Designing a minibinder against HigB-2

The binder covers a largely nonpolar patch on the bacterial toxin HigB-2, formed by two helices and the neighboring strands and rimmed with charged side chains. Every structure and outcome here is computed, and none comes from a binding measurement.

Target sequence: MVIKETSVFTKLVNELLDHESYRLLQLRLVADPEAGQLIPGTGGLRKIRWQGSGRGKRGGVRVIYYWAVREAVVLMLLMYGKNEQDDLTAAQKKVLVALVREEFR

Starting binder, 67 residues: QSSFAKASKRGRAIFGMYAAFTAKLIGEETDEAKELFKEAREYLGDEIAQKLYDNGDDIDEELDAVD

The predicted pose of the binder on its target:
Amino acid sequence: MVIKETSVFTKLVNELLDHESYRLLQLRLVADPEAGQLIPGTGGLRKIRWQGSGRGKRGGVRVIYYWAVREAVVLMLLMYGKNEQDDLTAAQKKVLVALVREEFR
Amino acid sequence: QSSFAKASKRGRAIFGMYAAFTAKLIGEETDEAKELFKEAREYLGDEIAQKLYDNGDDIDEELDAVD
């Protein structure tokens, strides 16, 4: 099993989550790639809440990823603070679904 | 990275929309995000790209229509 990041996700995680907390998230997903909740209507996108060691913007984040079971890949797609929004918009869902489809056709 | 949905005009357009949405979400817009959205506009047409950016409706249908 491999954890992959988009270049967009790499910038987000470096800005929003401390390295130790991200390592713990990666270990959690290696142990159980289905830990995140399935996002309805997306064909397999998942959301997991994670807590960093800091306060404010680094404290609590939502992480969007895709578990490609056949390829054994966890694709890290998006991260944002809980204060930014609660749920993905329809537009965001459709674009992420299209991105995953192009990556794993 | 070149194999990551960026190998084709369709893939680059999708990645550009994704990058633009991400920049909008966090309130930060980089030169990279602007360039990627420009590629999406060139592939989709300005009107269609803006419609998808605002609403996100039926991106697969809009992408197929361009092909």
């Amino acid at each position: 099993m491999v954890i992959k990041e988009t270049s967009v996700f790499t910038k987000l995680v470096n800005e929003l989550l401390d390295h130790e907390s991200y390592r713990l998230l990666q270990l959690r997903l290696v142990a159980d790639p289905e830990a995140g909740q399935l996002i309805p209507g997306t064909g397999g996108l998942r959301k997991i809440r994670w807590q960093g060691s800091g306060r404010g913007k680094r404290g609590g984040v939502r992480v969007i990823y895709y578990w490609a079971v056949r390829e054994a890949v966890v694709l890290m797609l998006l991260m944002y603070g809980k204060n930014e929004q609660d749920d993905l918009t329809a537009a965001q869902k459709k674009v992420l679904v299209a991105l995953v489809r192009e990556e794993f056709r | 990275q070149s194999s990551f949905a960026k190998a084709s005009k369709r893939g680059r357009a999708i990645f550009g929309m994704y990058a633009a949405f991400t920049a909008k979400l966090i309130g930060e817009e980089t030169d990279e995000a602007k360039e990627l959205f420009k590629e999406a506009r060139e592939y989709l047409g300005d009107e269609i790209a803006q419609k998808l950016y605002d609403n996100g409706d039926d991106i697969d249908e809009e992408l197929d229509a361009v092909d």

At the start, the binder's first helix lies across target V8, L12, V95 and L99. Each variant is made from the best design so far, the incumbent, and is compared with it. Swaps always refer to the binder.

1. Is F21M harmful or helpful? Helpful, the prediction suggests. In the first helix, methionine keeps phenylalanine's contacts with target A91, Q92 and V95. Binder L52 now reaches target A91 and V95, and binder N55 hydrogen-bonds to target T89, though binder L25 leaves target L78. A slimmer, flexible side chain may let these neighbors settle closer. F21M is carried forward.

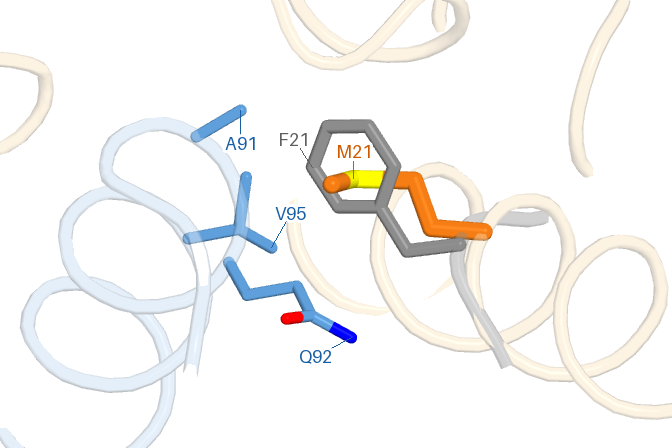
F21M beside target A91, Q92 and V95, with the old side chain gray, the new one orange and target residues blue. In every panel, a dashed line is a polar contact in that particular model; only those that persist from model to model count as bonds in the text.

2. Does L25I weaken binding? Yes, the model says, and greatly. This first-helix position keeps target Y80 and Q85 and trades E84 for Q92, while the new contacts of binder L52 and N55 disappear. Isoleucine branches next to the backbone, so its fit may depend on how the surrounding residues sit. The incumbent stays.

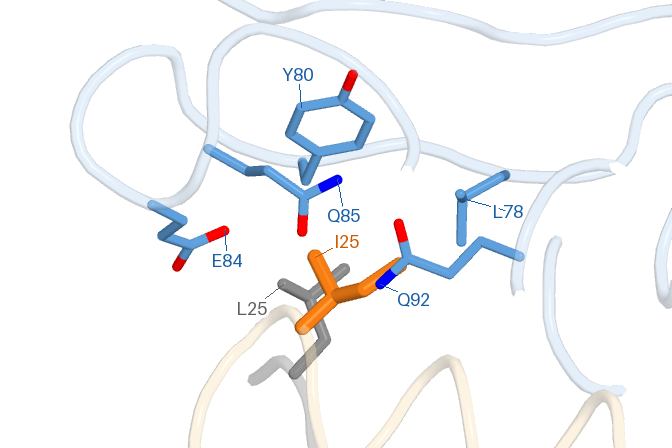
L25I with target L78, Y80, E84, Q85 and Q92.

3. Would ordering G56A give a better binder than the incumbent? Yes, a better one is predicted. This loop position only grazes target A91 before and after, so contacts do not explain the gain. Alanine allows fewer backbone shapes than glycine and may steady the loop. G56A is kept.

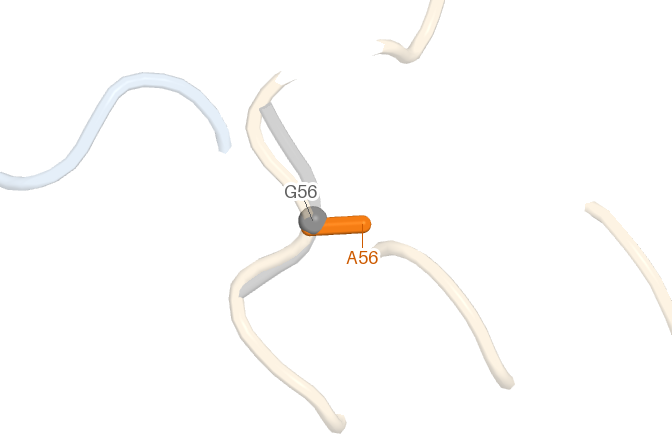
G56A, with no target residue near enough to draw.

4. Will Y18F let the binder engage the target more strongly? No, far less strongly, by prediction. The first-helix ring still rests against target T6, V8, L96 and L99, but without its hydroxyl it loses the hydrogen bonds to target T6 and the backbone of L77. These probably anchor the ring within its greasy surroundings. Tyrosine stays.

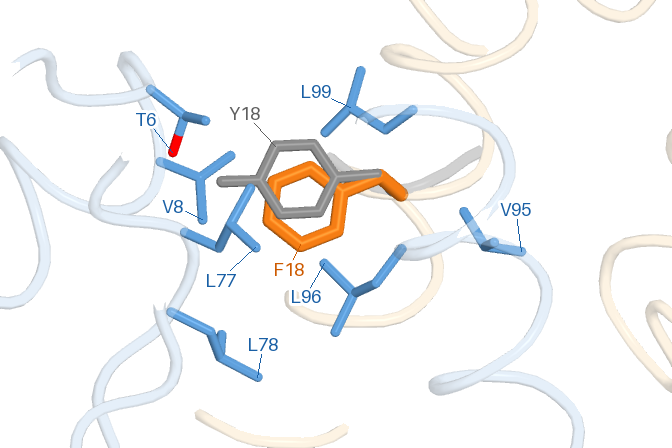
Y18F among target T6, V8, L77, L78, L96 and L99.

5. What is the net effect of combining L25I, E28D and D60E? A net loss in predicted binding. I25 lies against target L12 and Y80, where leucine made only glancing contacts. In the loop, D28 keeps the salt bridge to target K11 and escapes the like charge of target E15. In the fourth helix, E60 gains a salt bridge to target R101. These favorable-looking contacts leave the loss unexplained, and the set is dropped.

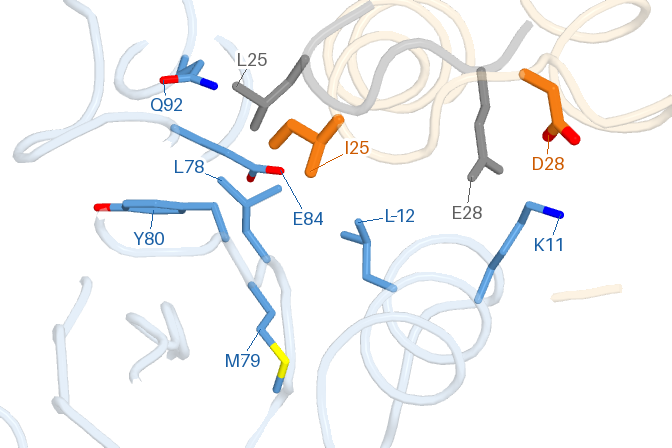
L25I and E28D with target K11, L12, Y80 and Q92.

6. Does D60E alone make the binder bind better? No, computed binding stays about the same. Neither acid holds a steady contact with the target here, so extra length does not by itself secure the bridge to target R101. The incumbent is unchanged.

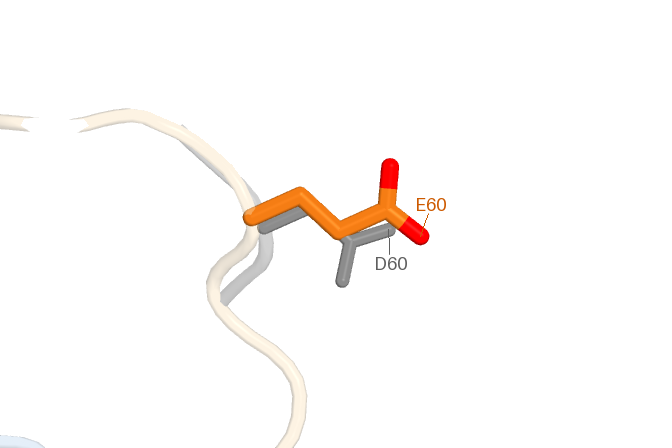
D60E, with no target residue within drawing range.

7. Is R10E harmful or helpful? Very harmful, according to the model. Arginine in the first helix forms a salt bridge with target E102, although it also lies near target R105. With glutamate, the binder cannot be placed reliably. Setting an acid opposite an acid is the likely cause, and R10 stays.

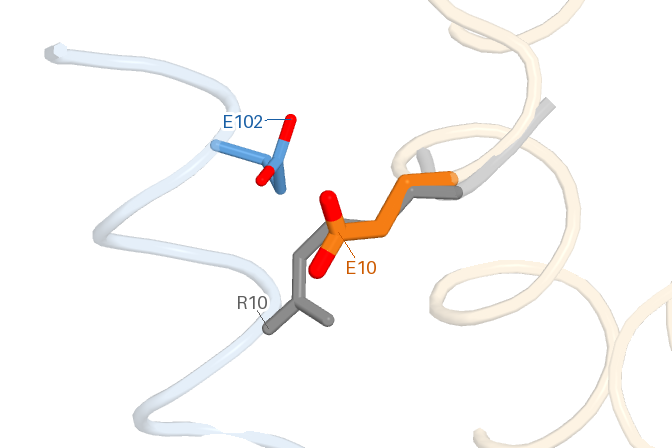
R10E beside target E102.

8. Do I14V, I59F and E61D together weaken binding? Yes, sharply, in the prediction. Before the swaps, first-helix I14 sits against target A98, L99 and E102, while in the fourth helix I59 touches target K94 and E61 brushes it. The binder shifts, and none of the replacements keeps a steady contact. Valine may be too small or phenylalanine too bulky, but the effects cannot be separated. All are discarded.

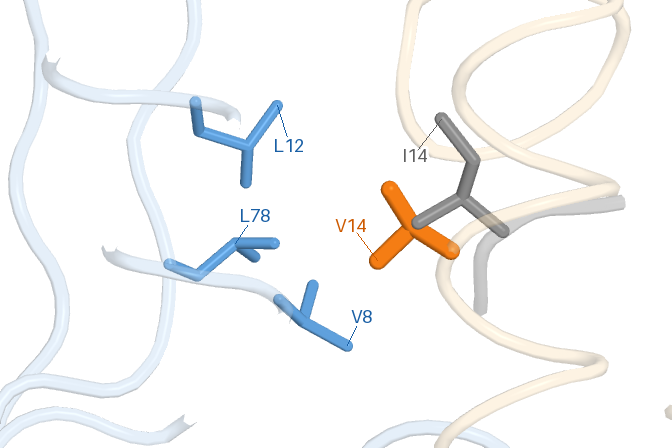
I14V with target V8, L12 and L78, the old binder overlaid on the new pose.

9. Would ordering M17I, L25I and D60E together give a better binder? Yes, the model expects so. First-helix I17 keeps methionine's contact with target V95, I25 settles against target Y80, Q85 and Q92, and E60 bridges to target R101. Binder A5 and S8 also pick up target E102, and A5 bonds to target E103, although binder F4 and F15 leave target L99. Alone, L25I is unfavorable and D60E neutral, but M17I has no separate test, so the credit belongs to the combination. It becomes the incumbent.

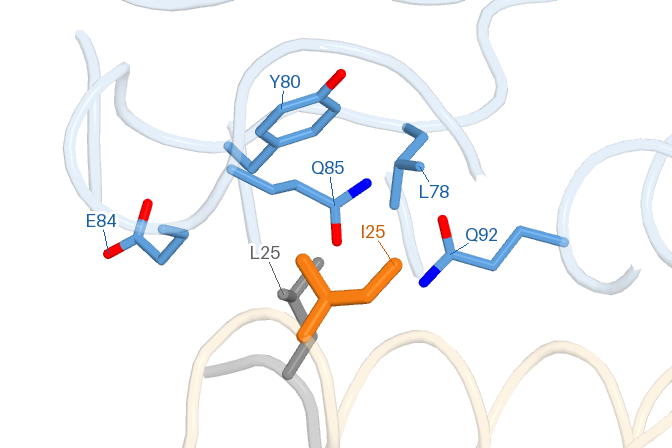
L25I amid target L78, Y80, E84, Q85 and Q92.

10. Will R10K let the binder engage the target more strongly? No, its predicted grip is much weaker. Lysine still touches target E102 but forms no salt bridge, and binder S8 loses its hydrogen bond to the same residue. Positive charge alone seems insufficient: arginine's reach and forked tip probably matter too. Arginine is retained.

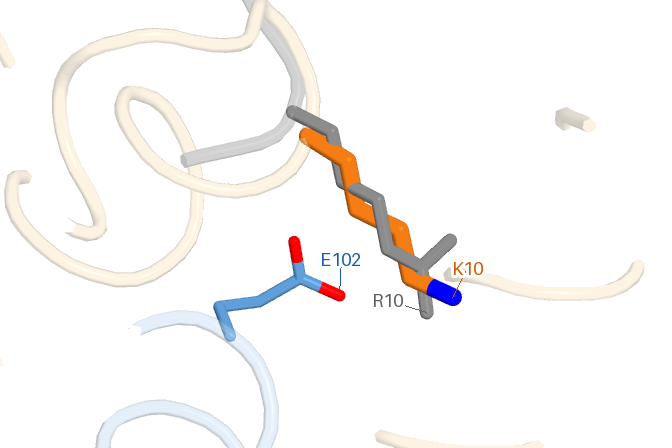
R10K next to target E102.

11. What is the net effect of S3A, I14N and A19S? A large computed loss, with no trustworthy placement of the binder. Loop residue S3 and first-helix A19 only skim target E103 and V8, respectively, whereas I14 covers target A98, L99 and E102. Polar asparagine on that mostly nonpolar spot is the natural suspect, though it is not tested alone. The incumbent stands.

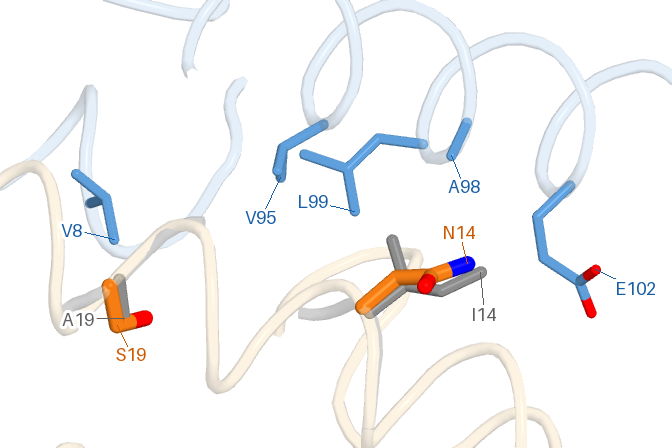
I14N and A19S with target V8, V95, A98, L99 and E102.

12. Does F4N improve binding? No, the variant is predicted to bind worse. From the binder's opening loop, phenylalanine spans target K4, E5, T6, L75 and E103. Asparagine hydrogen-bonds with E103 but gives up the rest, and polar bonds apparently cannot replace the ring's broad coverage. F4 stays.

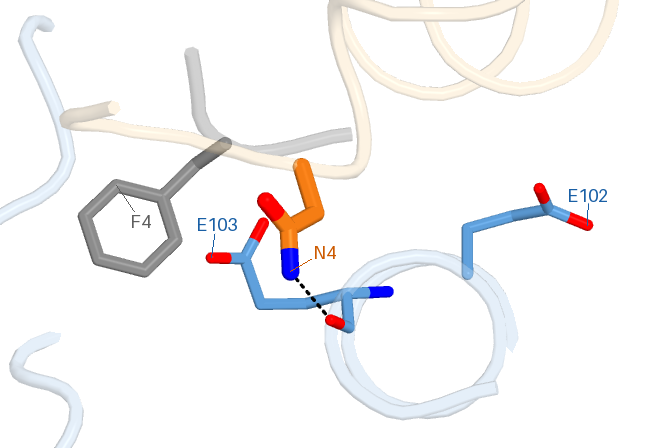
F4N with target E102 and E103, the old binder overlaid on the new pose.

13. Is A56G harmful or helpful? Decidedly harmful, the calculation indicates. Both residues merely brush target A91, K94 and V95, yet elsewhere binder A5 loses target E102 and E103, and binder M21 trades target L96 for A91. As in variant 3, alanine seems to act indirectly, perhaps by stiffening its loop. It is kept.

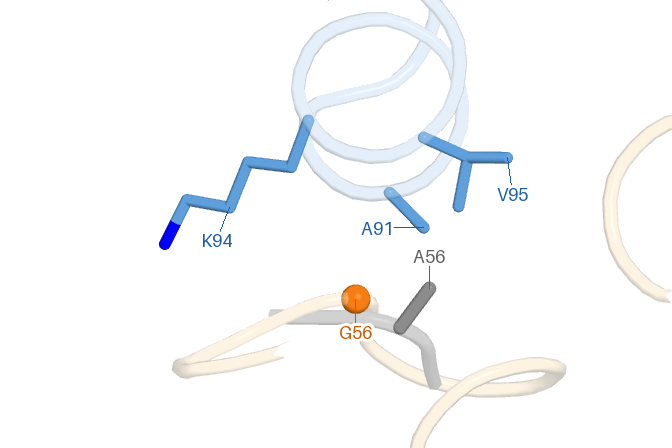
A56G near target A91, K94 and V95.

14. Do F4Y, I26M and D57H together weaken binding? Yes, a large drop is predicted. Y4 holds none of phenylalanine's contacts steadily, and in the later loop H57 loses the backbone hydrogen bond that D57 makes to target K94. First-helix M26 touches target L12 just as isoleucine does. The contacts point to positions 4 and 57 without isolating either, and none of the swaps is adopted.

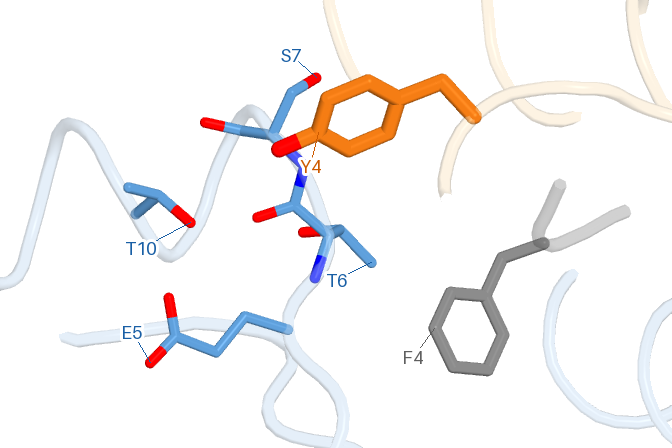
F4Y with target E5, T6, S7 and T10, the old binder overlaid on the new pose.

15. Would ordering A5P give a better binder? No, a worse one is expected. Alanine in the opening loop touches target E102 and hydrogen-bonds through its backbone to target E103, and proline does neither. Proline lacks an amide hydrogen and constrains the chain, and either feature could explain this. A5 stays.

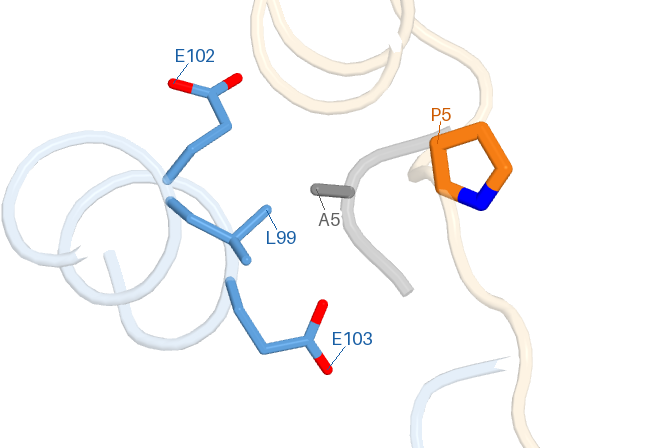
A5P with target L99, E102 and E103.

16. Will F4S let the binder engage the target more strongly? No, far less strongly in the model. Serine scarcely reaches target E103 and leaves target K4, E5, T6 and L75 uncovered. As with asparagine, a small polar group appears to be a poor substitute for the ring. The incumbent holds.

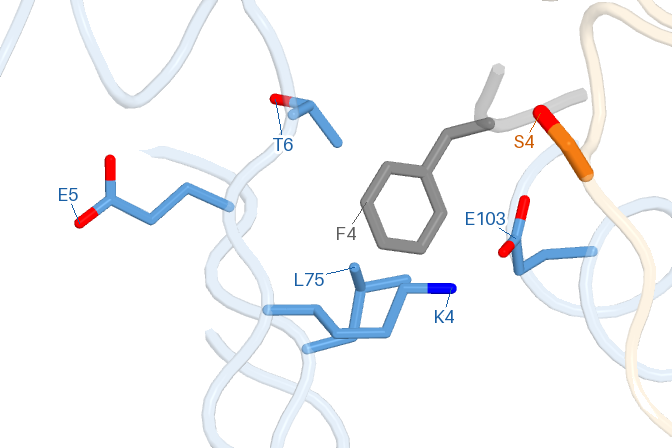
F4S with target K4, E5, T6, L75 and E103.

17. What is the net effect of E60R? A steep loss in predicted binding. The salt bridge to target R101 gives way to a close pairing of positive charges. Since aspartate does as well as glutamate in variant 6, where neither bridges, repulsion may matter more than the lost bridge. E60 remains.

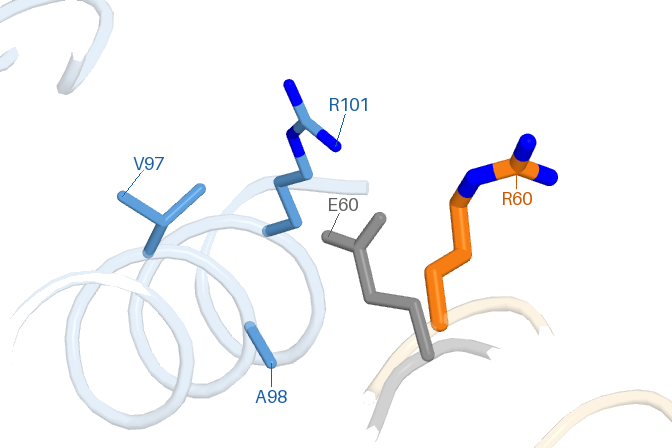
E60R with target V97, A98 and R101.

18. Does F15L make the binder bind better? No, modelled binding goes down. Phenylalanine in the first helix lies against target T6 and V8, while leucine touches target L99 instead. The smaller side chain is still nonpolar, but seemingly cannot cover the same surface. F15 stays.

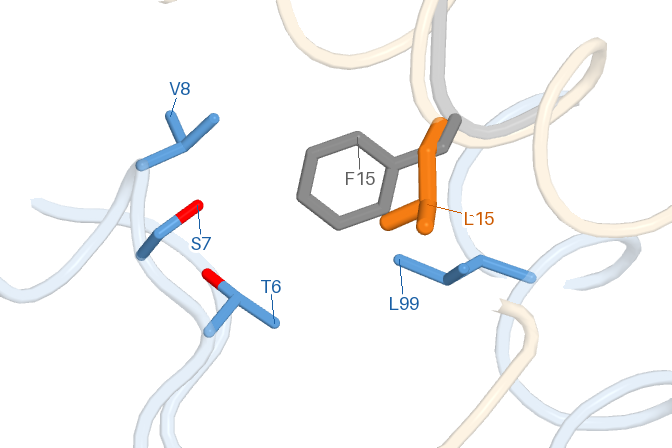
F15L with target T6, S7, V8 and L99.

The best design overall is variant 9, carrying M17I, F21M, L25I, G56A and D60E. It is predicted to bind far better than the starting design, and its interface is modelled with confidence.

Final sequence: QSSFAKASKRGRAIFGIYAAMTAKIIGEETDEAKELFKEAREYLGDEIAQKLYDNADDIEEELDAVD

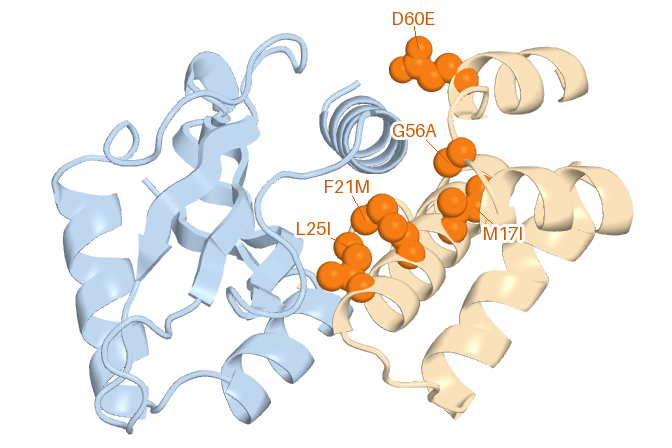
The final complex, with the target pale blue, the binder pale orange and side chains that differ from the start as orange spheres.

The predictions favor a nonpolar binder face held by well-placed polar bonds. At its center is binder Y18, whose hydroxyl reaches target T6 and the L77 backbone. Around it they favor phenylalanine at binder positions 4 and 15, beside target T6, and flexible methionine at 21, against target V95. Isoleucine at 14 appears to suit target A98 and L99, though it is changed only alongside other swaps, and I17 and I25 are supported only in combination with E60.

At the rim, the predictions favor binder R10 opposite target E102 and an acid at binder position 60 opposite target R101, with alanine at loop positions 5 and 56. They argue against like charges at those rim sites, lysine at 10, smaller side chains at 4 and 15, removing the hydroxyl at 18, proline at 5 and glycine at 56.